Side-chain substitutions in a minibinder against Alba

The target was the archaeal DNA/RNA-binding protein Alba.

Target sequence: MVQAAPSEEKGFQERRPERTSPPNHIYVGKKPVMSYAMSALIQLTQSDEIVVKARGMAISRAVDVAEIVSKRLGNNAFTVKDIKIDTELVGAGEEARNVSTIEIVVGKK

Starting binder sequence: DDELEKLIKEIEKLLEELVEEGKDIPSYYELIKYMKNVAKYLMEEEEKLGKSEEDRKELREDIKVFIRMLKKVIRAFREAKEEAEKAQ

All structures and outcomes described here were computed predictions, untested by experiment.

The first design made the binder substitutions S27N+F66W. Ser27, in helix 2, had no consistent contact with Alba, while Phe66, in helix 3, rested against Alba's Met38. Predicted binding was reduced, and the binder could not be placed reliably. Tryptophan may have been too bulky beside Met38, but neither substitution was tested alone.

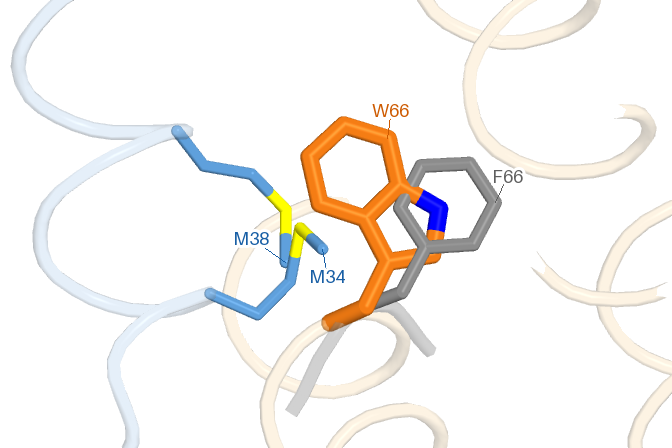
F66W overlaid on the earlier design's pose, with the old side chain gray, the new one orange and Alba's Met34 and Met38 blue. Each close-up shows one of several predicted models, with close polar atoms joined by dashes; only those that persist from model to model count as bonds in the text.

E30Q altered a helix 2 glutamate that grazed Alba's Thr45. The design scored above the starting binder and became the running best. Gln30 made the same faint contact, but the binder shifted: its Asp62 gained a hydrogen bond to the backbone of Alba's Met34, and its Val65 also met that methionine. Removing the charge may have allowed a better seating.

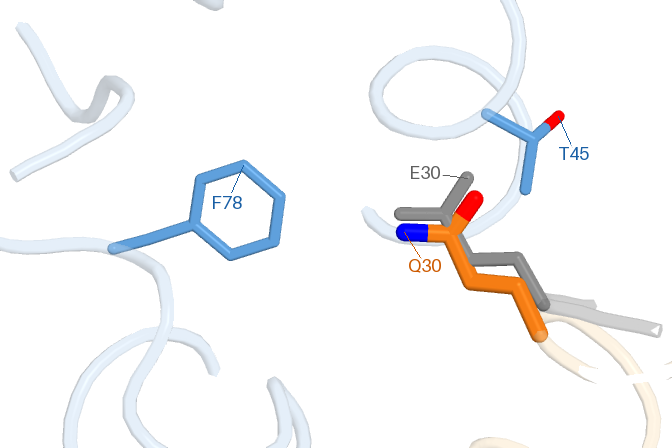
E30Q with Alba's Thr45 and Phe78.

Y34Q replaced a helix 2 tyrosine lying against Alba's Leu41, Thr45 and Gly74. Predicted binding was greatly reduced, and no reliable binding mode emerged. Glutamine probably could not cover this partly nonpolar patch as the broad ring had.

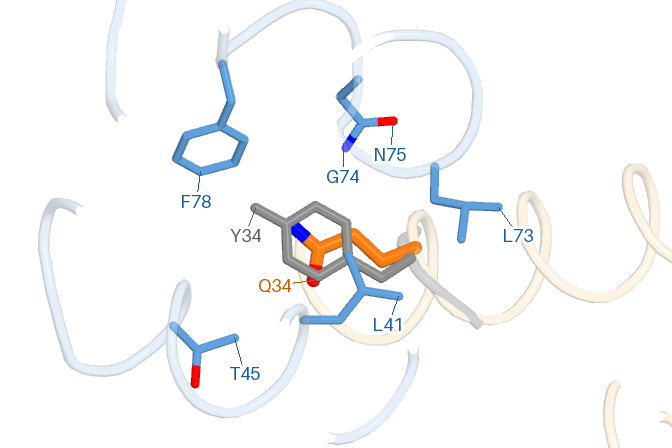
Y34Q overlaid on the earlier design's pose, near Alba's Leu41, Thr45, Gly74 and Phe78.

In helix 2, N37T changed an asparagine that lay against Alba's Leu73 and hydrogen-bonded to its backbone. This design scored far below the running best, and its placement was uncertain. Threonine, shorter and branched near the backbone, likely could not reach the same hydrogen-bond partner.

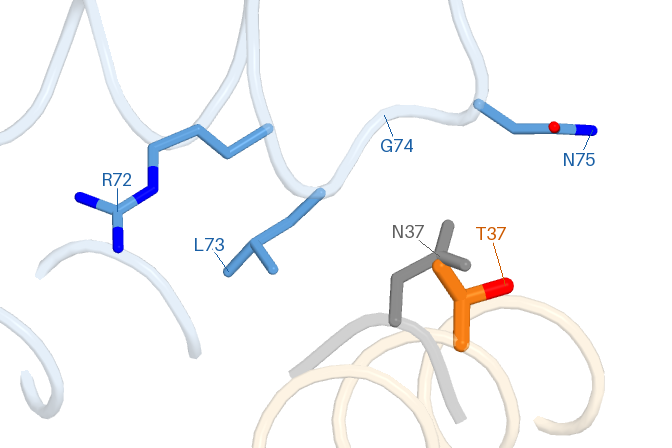
N37T beside Alba's Arg72, Leu73, Gly74 and Asn75.

V38A shortened the next binder residue, a valine touching Alba's Met34, Met38 and Leu73. The substitution was predicted to weaken binding. Ala38 reached only Leu73, suggesting that the valine's methyl groups had filled useful space against the two methionines.

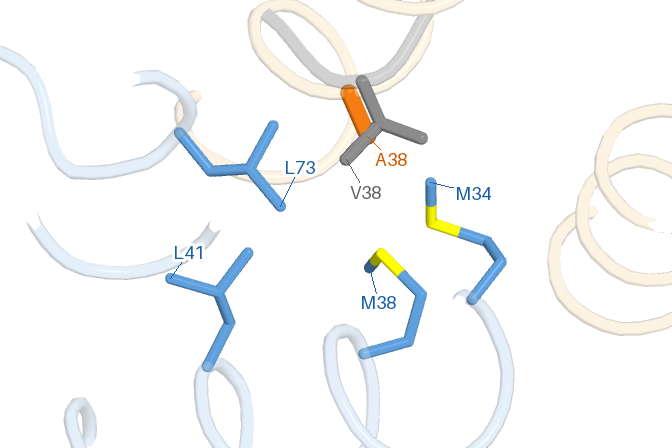
V38A among Alba's Met34, Met38, Leu41 and Leu73.

One turn along helix 2, Y41K replaced a tyrosine that contacted Alba's Met34, Ile68, Arg72 and Leu73. It was predicted to impair binding severely, leaving no dependable model of the complex. Lysine presumably fitted this largely hydrophobic surface poorly and brought a positive charge close to that of Arg72.

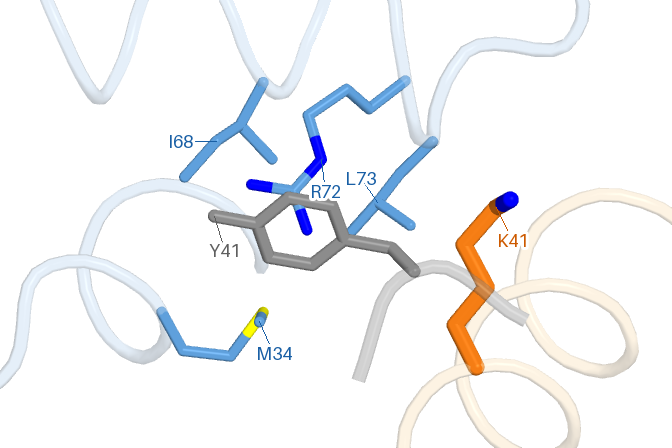
Y41K with Alba's Met34, Ile68, Arg72 and Leu73.

D62N changed the helix 3 aspartate that touched Alba's Met34 and hydrogen-bonded to its backbone. Predicted binding was improved, making E30Q+D62N the running best. Asn62 kept both interactions, so the contacts alone did not explain the gain. A neutral amide may cost less to withdraw from water than a carboxylate of similar shape.

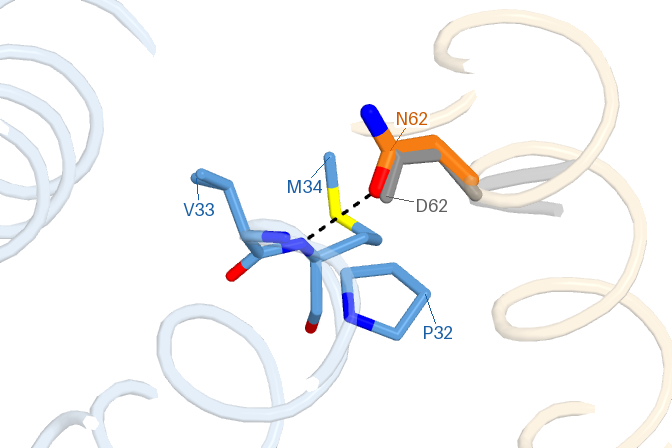
D62N beside Alba's Pro32, Val33 and Met34.

Y34Q+K36I combined two helix 2 substitutions. Tyr34 now contacted Alba's Leu41, Thr45, Gly74 and Phe78, whereas Lys36 had no regular partner on the target. The pair scored far below the running best and could not be positioned with confidence. Losing the tyrosine was probably enough, given the earlier result for Y34Q alone.

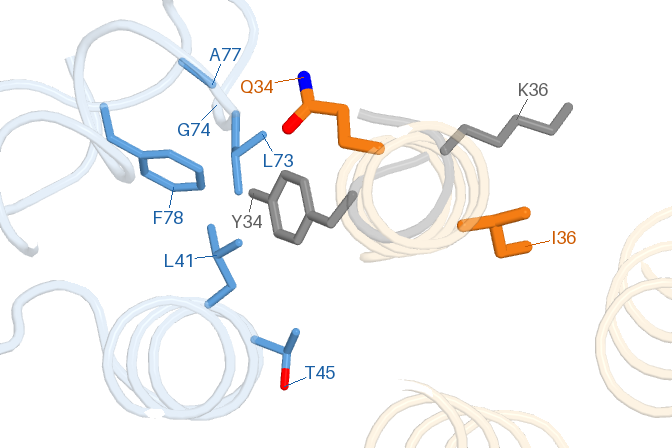
Y34Q+K36I with Alba's Leu41, Thr45, Gly74 and Phe78.

Y34Q+M35W replaced the same tyrosine together with its neighbor Met35, which leaned on Alba's Met38. Predicted binding was sharply reduced, with no trustworthy arrangement of the chains. A ring at the adjacent position evidently did not compensate for the missing one, although the tryptophan's own effect remained unknown.

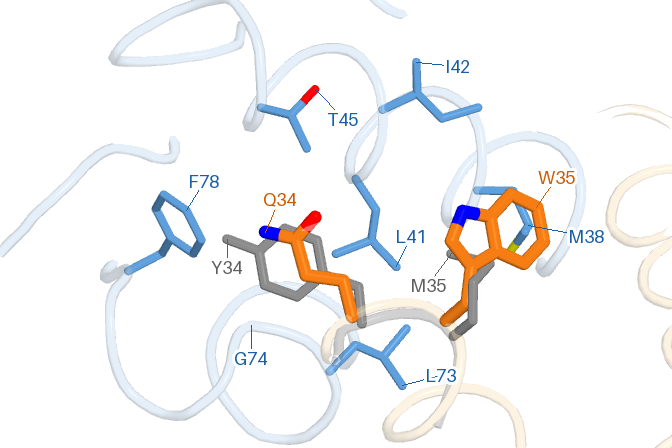
Y34Q+M35W overlaid on the earlier design's pose, near Alba's Met38, Leu41, Ile42 and Thr45.

Y34Q was then made alone on E30Q+D62N, removing the ring from Alba's Leu41, Thr45, Gly74 and Phe78. It was predicted to weaken binding greatly. Gln34 only brushed Thr45, and the binder's Leu31 lost its contact with that threonine. The tyrosine thus seemed to hold this part of helix 2 against the target.

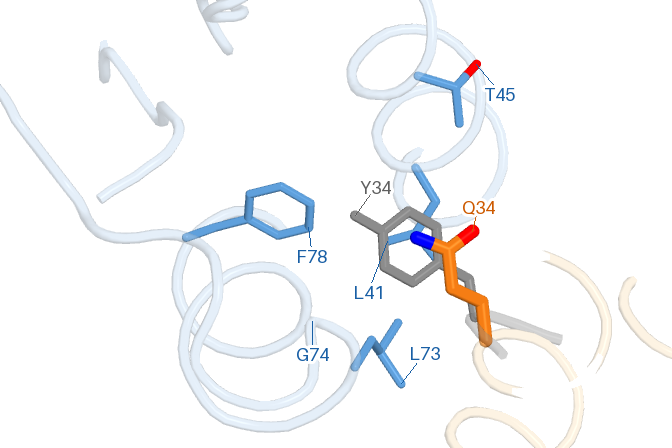
Y34Q with Alba's Leu41, Thr45, Leu73, Gly74 and Phe78.

Farther along helix 2, E45S replaced a glutamate in marginal contact with Alba's Arg72. The design scored far below the running best. Ser45 made no lasting contact, and the salt bridge between the binder's Glu44 and Arg72 disappeared. Glu45 may have helped attract and orient the arginine, since charges can interact without close packing.

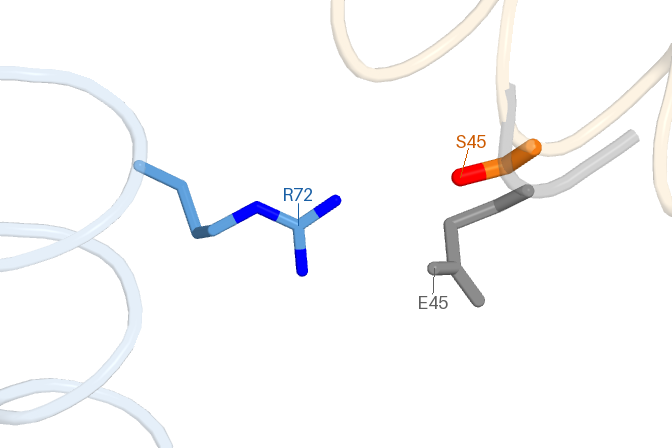
E45S with Alba's Arg72.

V65I enlarged a helix 3 valine nestled against Alba's Pro32, Met34 and Ser35. A large reduction in predicted binding followed. Ile65 contacted Alba's Met38 in place of Met34. Elsewhere in the binder, Met35 parted from Alba's Met38, Val38 parted from Alba's Met34, and Asn62 lost its hydrogen bond to the target backbone. One extra carbon apparently disturbed a close fit across both helices.

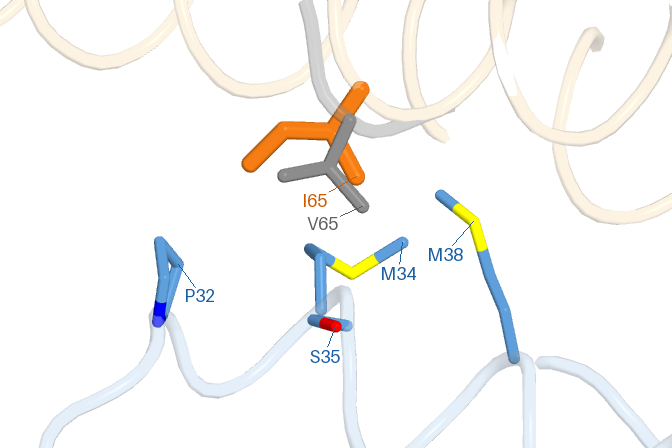
V65I among Alba's Pro32, Met34, Ser35 and Met38.

D55A+M69E altered two helix 3 residues: Asp55, which had no persistent target contact, and Met69, which touched Alba's Met38 and Ile42. The pair was predicted to strengthen binding and joined E30Q+D62N in the running best. Ala55 gained no partner, and Glu69 retained only Met38, so these contacts offered no clear explanation. Alanine may have favored the helix, but the two effects could not be separated.

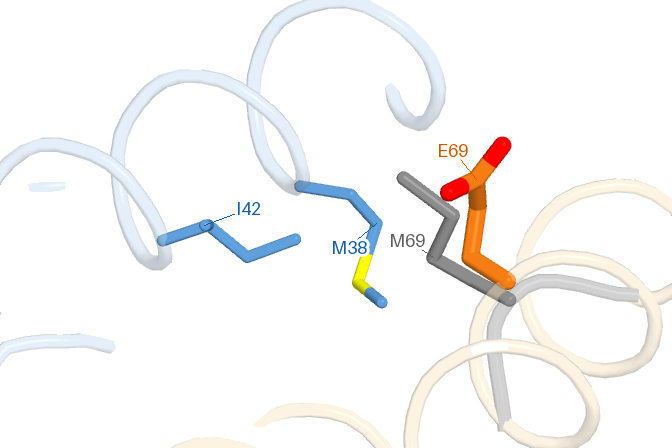
M69E with Alba's Met38 and Ile42.

On this new background, Y34Q again replaced the tyrosine spanning Alba's Leu41, Thr45, Gly74 and Phe78. Predicted binding was reduced, though less steeply than before. Gln34 made only glancing contacts with those residues and Leu73, and the binder's Leu31 again left Thr45. The rest of the interface may have become more tolerant, but the ring was still preferred.

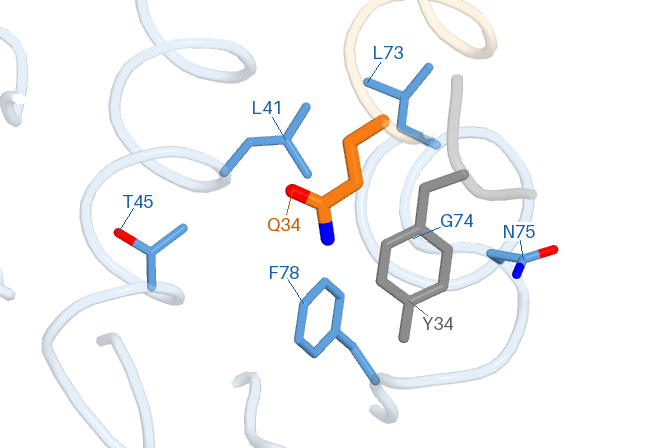
Y34Q near Alba's Leu41, Thr45, Leu73, Gly74 and Phe78.

L31I+N62H changed both contacting helices. Leu31 had rested on Alba's Thr45, while Asn62 touched Alba's Met34 and now hydrogen-bonded to the backbone of both Val33 and Met34. The design scored far below the running best. Ile31 still met Thr45, but His62 only skimmed Met34, without either hydrogen bond. The binder shifted, separating its Tyr34, Asn37 and Tyr41 from their packing partners Gly74, Leu73 and Met34, respectively. The bulkier histidine was a plausible cause, although it was not tested alone.

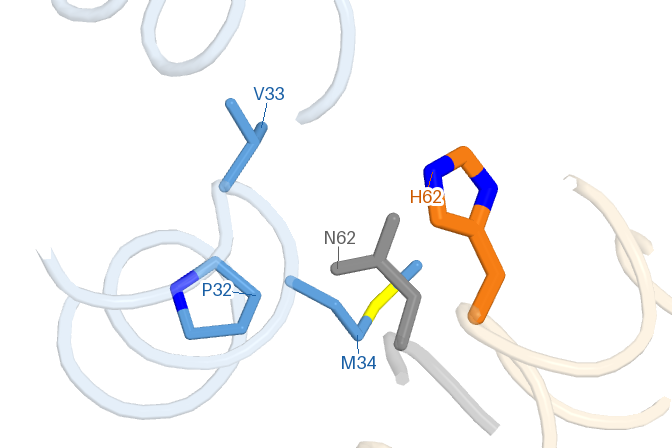
N62H beside Alba's Pro32, Val33 and Met34.

R78K replaced a helix 3 arginine that did not regularly engage Alba. Predicted binding was essentially unchanged, and the running best was retained. Lys78 also stayed clear of the target, probably making this exchange of positive side chains unimportant.

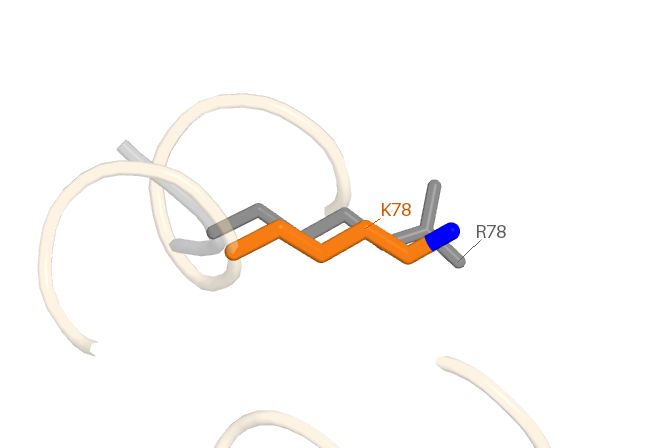
R78K, with no Alba residue near enough to be shown.

In helix 1, E16D shortened a glutamate lying outside the interface. The design scored about level with the running best and was not carried forward. Asp16 preserved the charge and gained no contact, which likely accounted for the similarity.

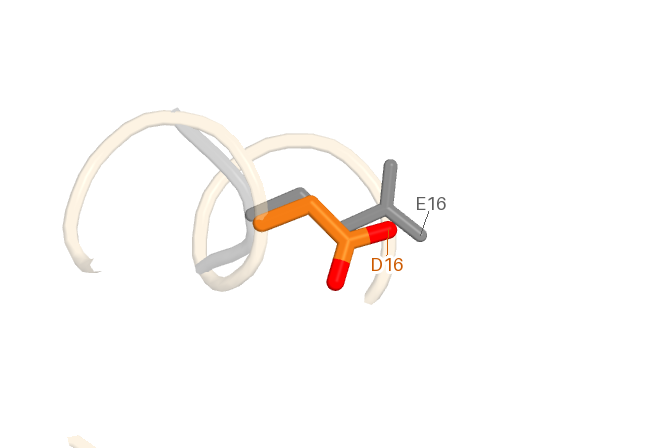
E16D, with no Alba residue close enough to appear.

E61D shortened a helix 3 glutamate that lightly touched Alba's Pro32. Predicted binding was about the same, so the running best stood. Asp61 sat more firmly against the proline, but this contact apparently added little.

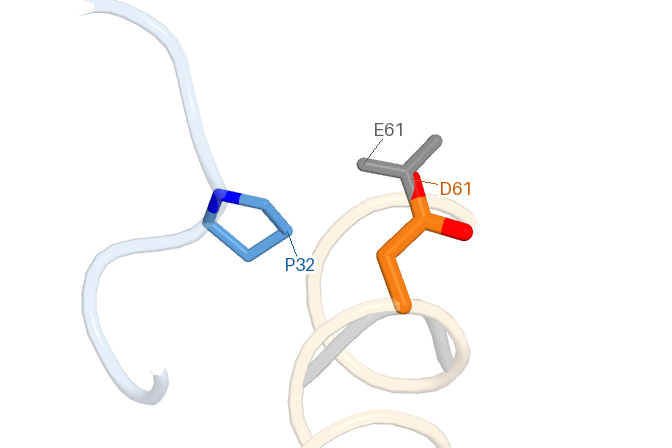
E61D with Alba's Pro32.

The best design overall therefore carried E30Q+D55A+D62N+M69E. It scored far above the starting binder, and its interface was predicted with confidence.

Final binder sequence: DDELEKLIKEIEKLLEELVEEGKDIPSYYQLIKYMKNVAKYLMEEEEKLGKSEEARKELRENIKVFIRELKKVIRAFREAKEEAEKAQ

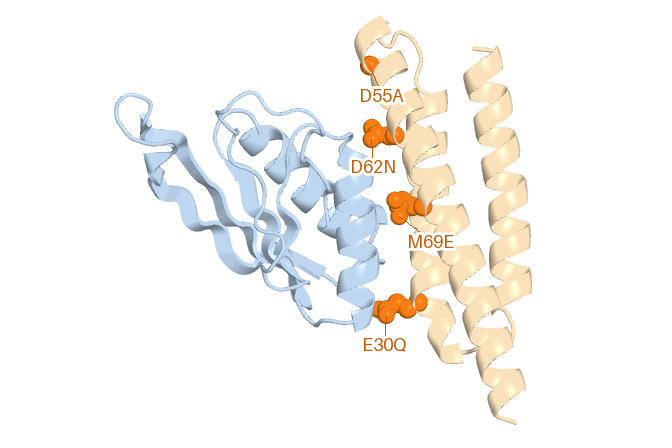
The final complex, with Alba pale blue, the binder pale orange and the side chains that differ from the start as orange spheres.

The predictions favored a binder that met Alba with two helices. In helix 2, they favored aromatic Tyr34 against Alba's Leu41, Thr45, Gly74 and Phe78, and aromatic Tyr41 against its Met34, Ile68, Arg72 and Leu73. Between the tyrosines, hydrophobic Val38 reached Alba's two methionines, and the amide of Asn37 bonded to the backbone of Leu73. The binder's acidic Glu44 and Glu45 appeared to suit Alba's Arg72. In helix 3, the preferences were a compact valine at position 65 and a small neutral amide at position 62, bonded to the backbone of Alba's Val33 and Met34. The binder's Leu31, Met35, Leu42 and Phe66 supplied further nonpolar contacts. Neutral Gln30 was also favored, as were Ala55 and Glu69 taken together.

The predictions argued against trading the tyrosines for flexible polar side chains, shortening Asn37 or Val38, replacing Glu45 with serine, or enlarging Val65. Larger residues at binder positions 62 and 66 also looked unfavorable, although that evidence came only from paired substitutions.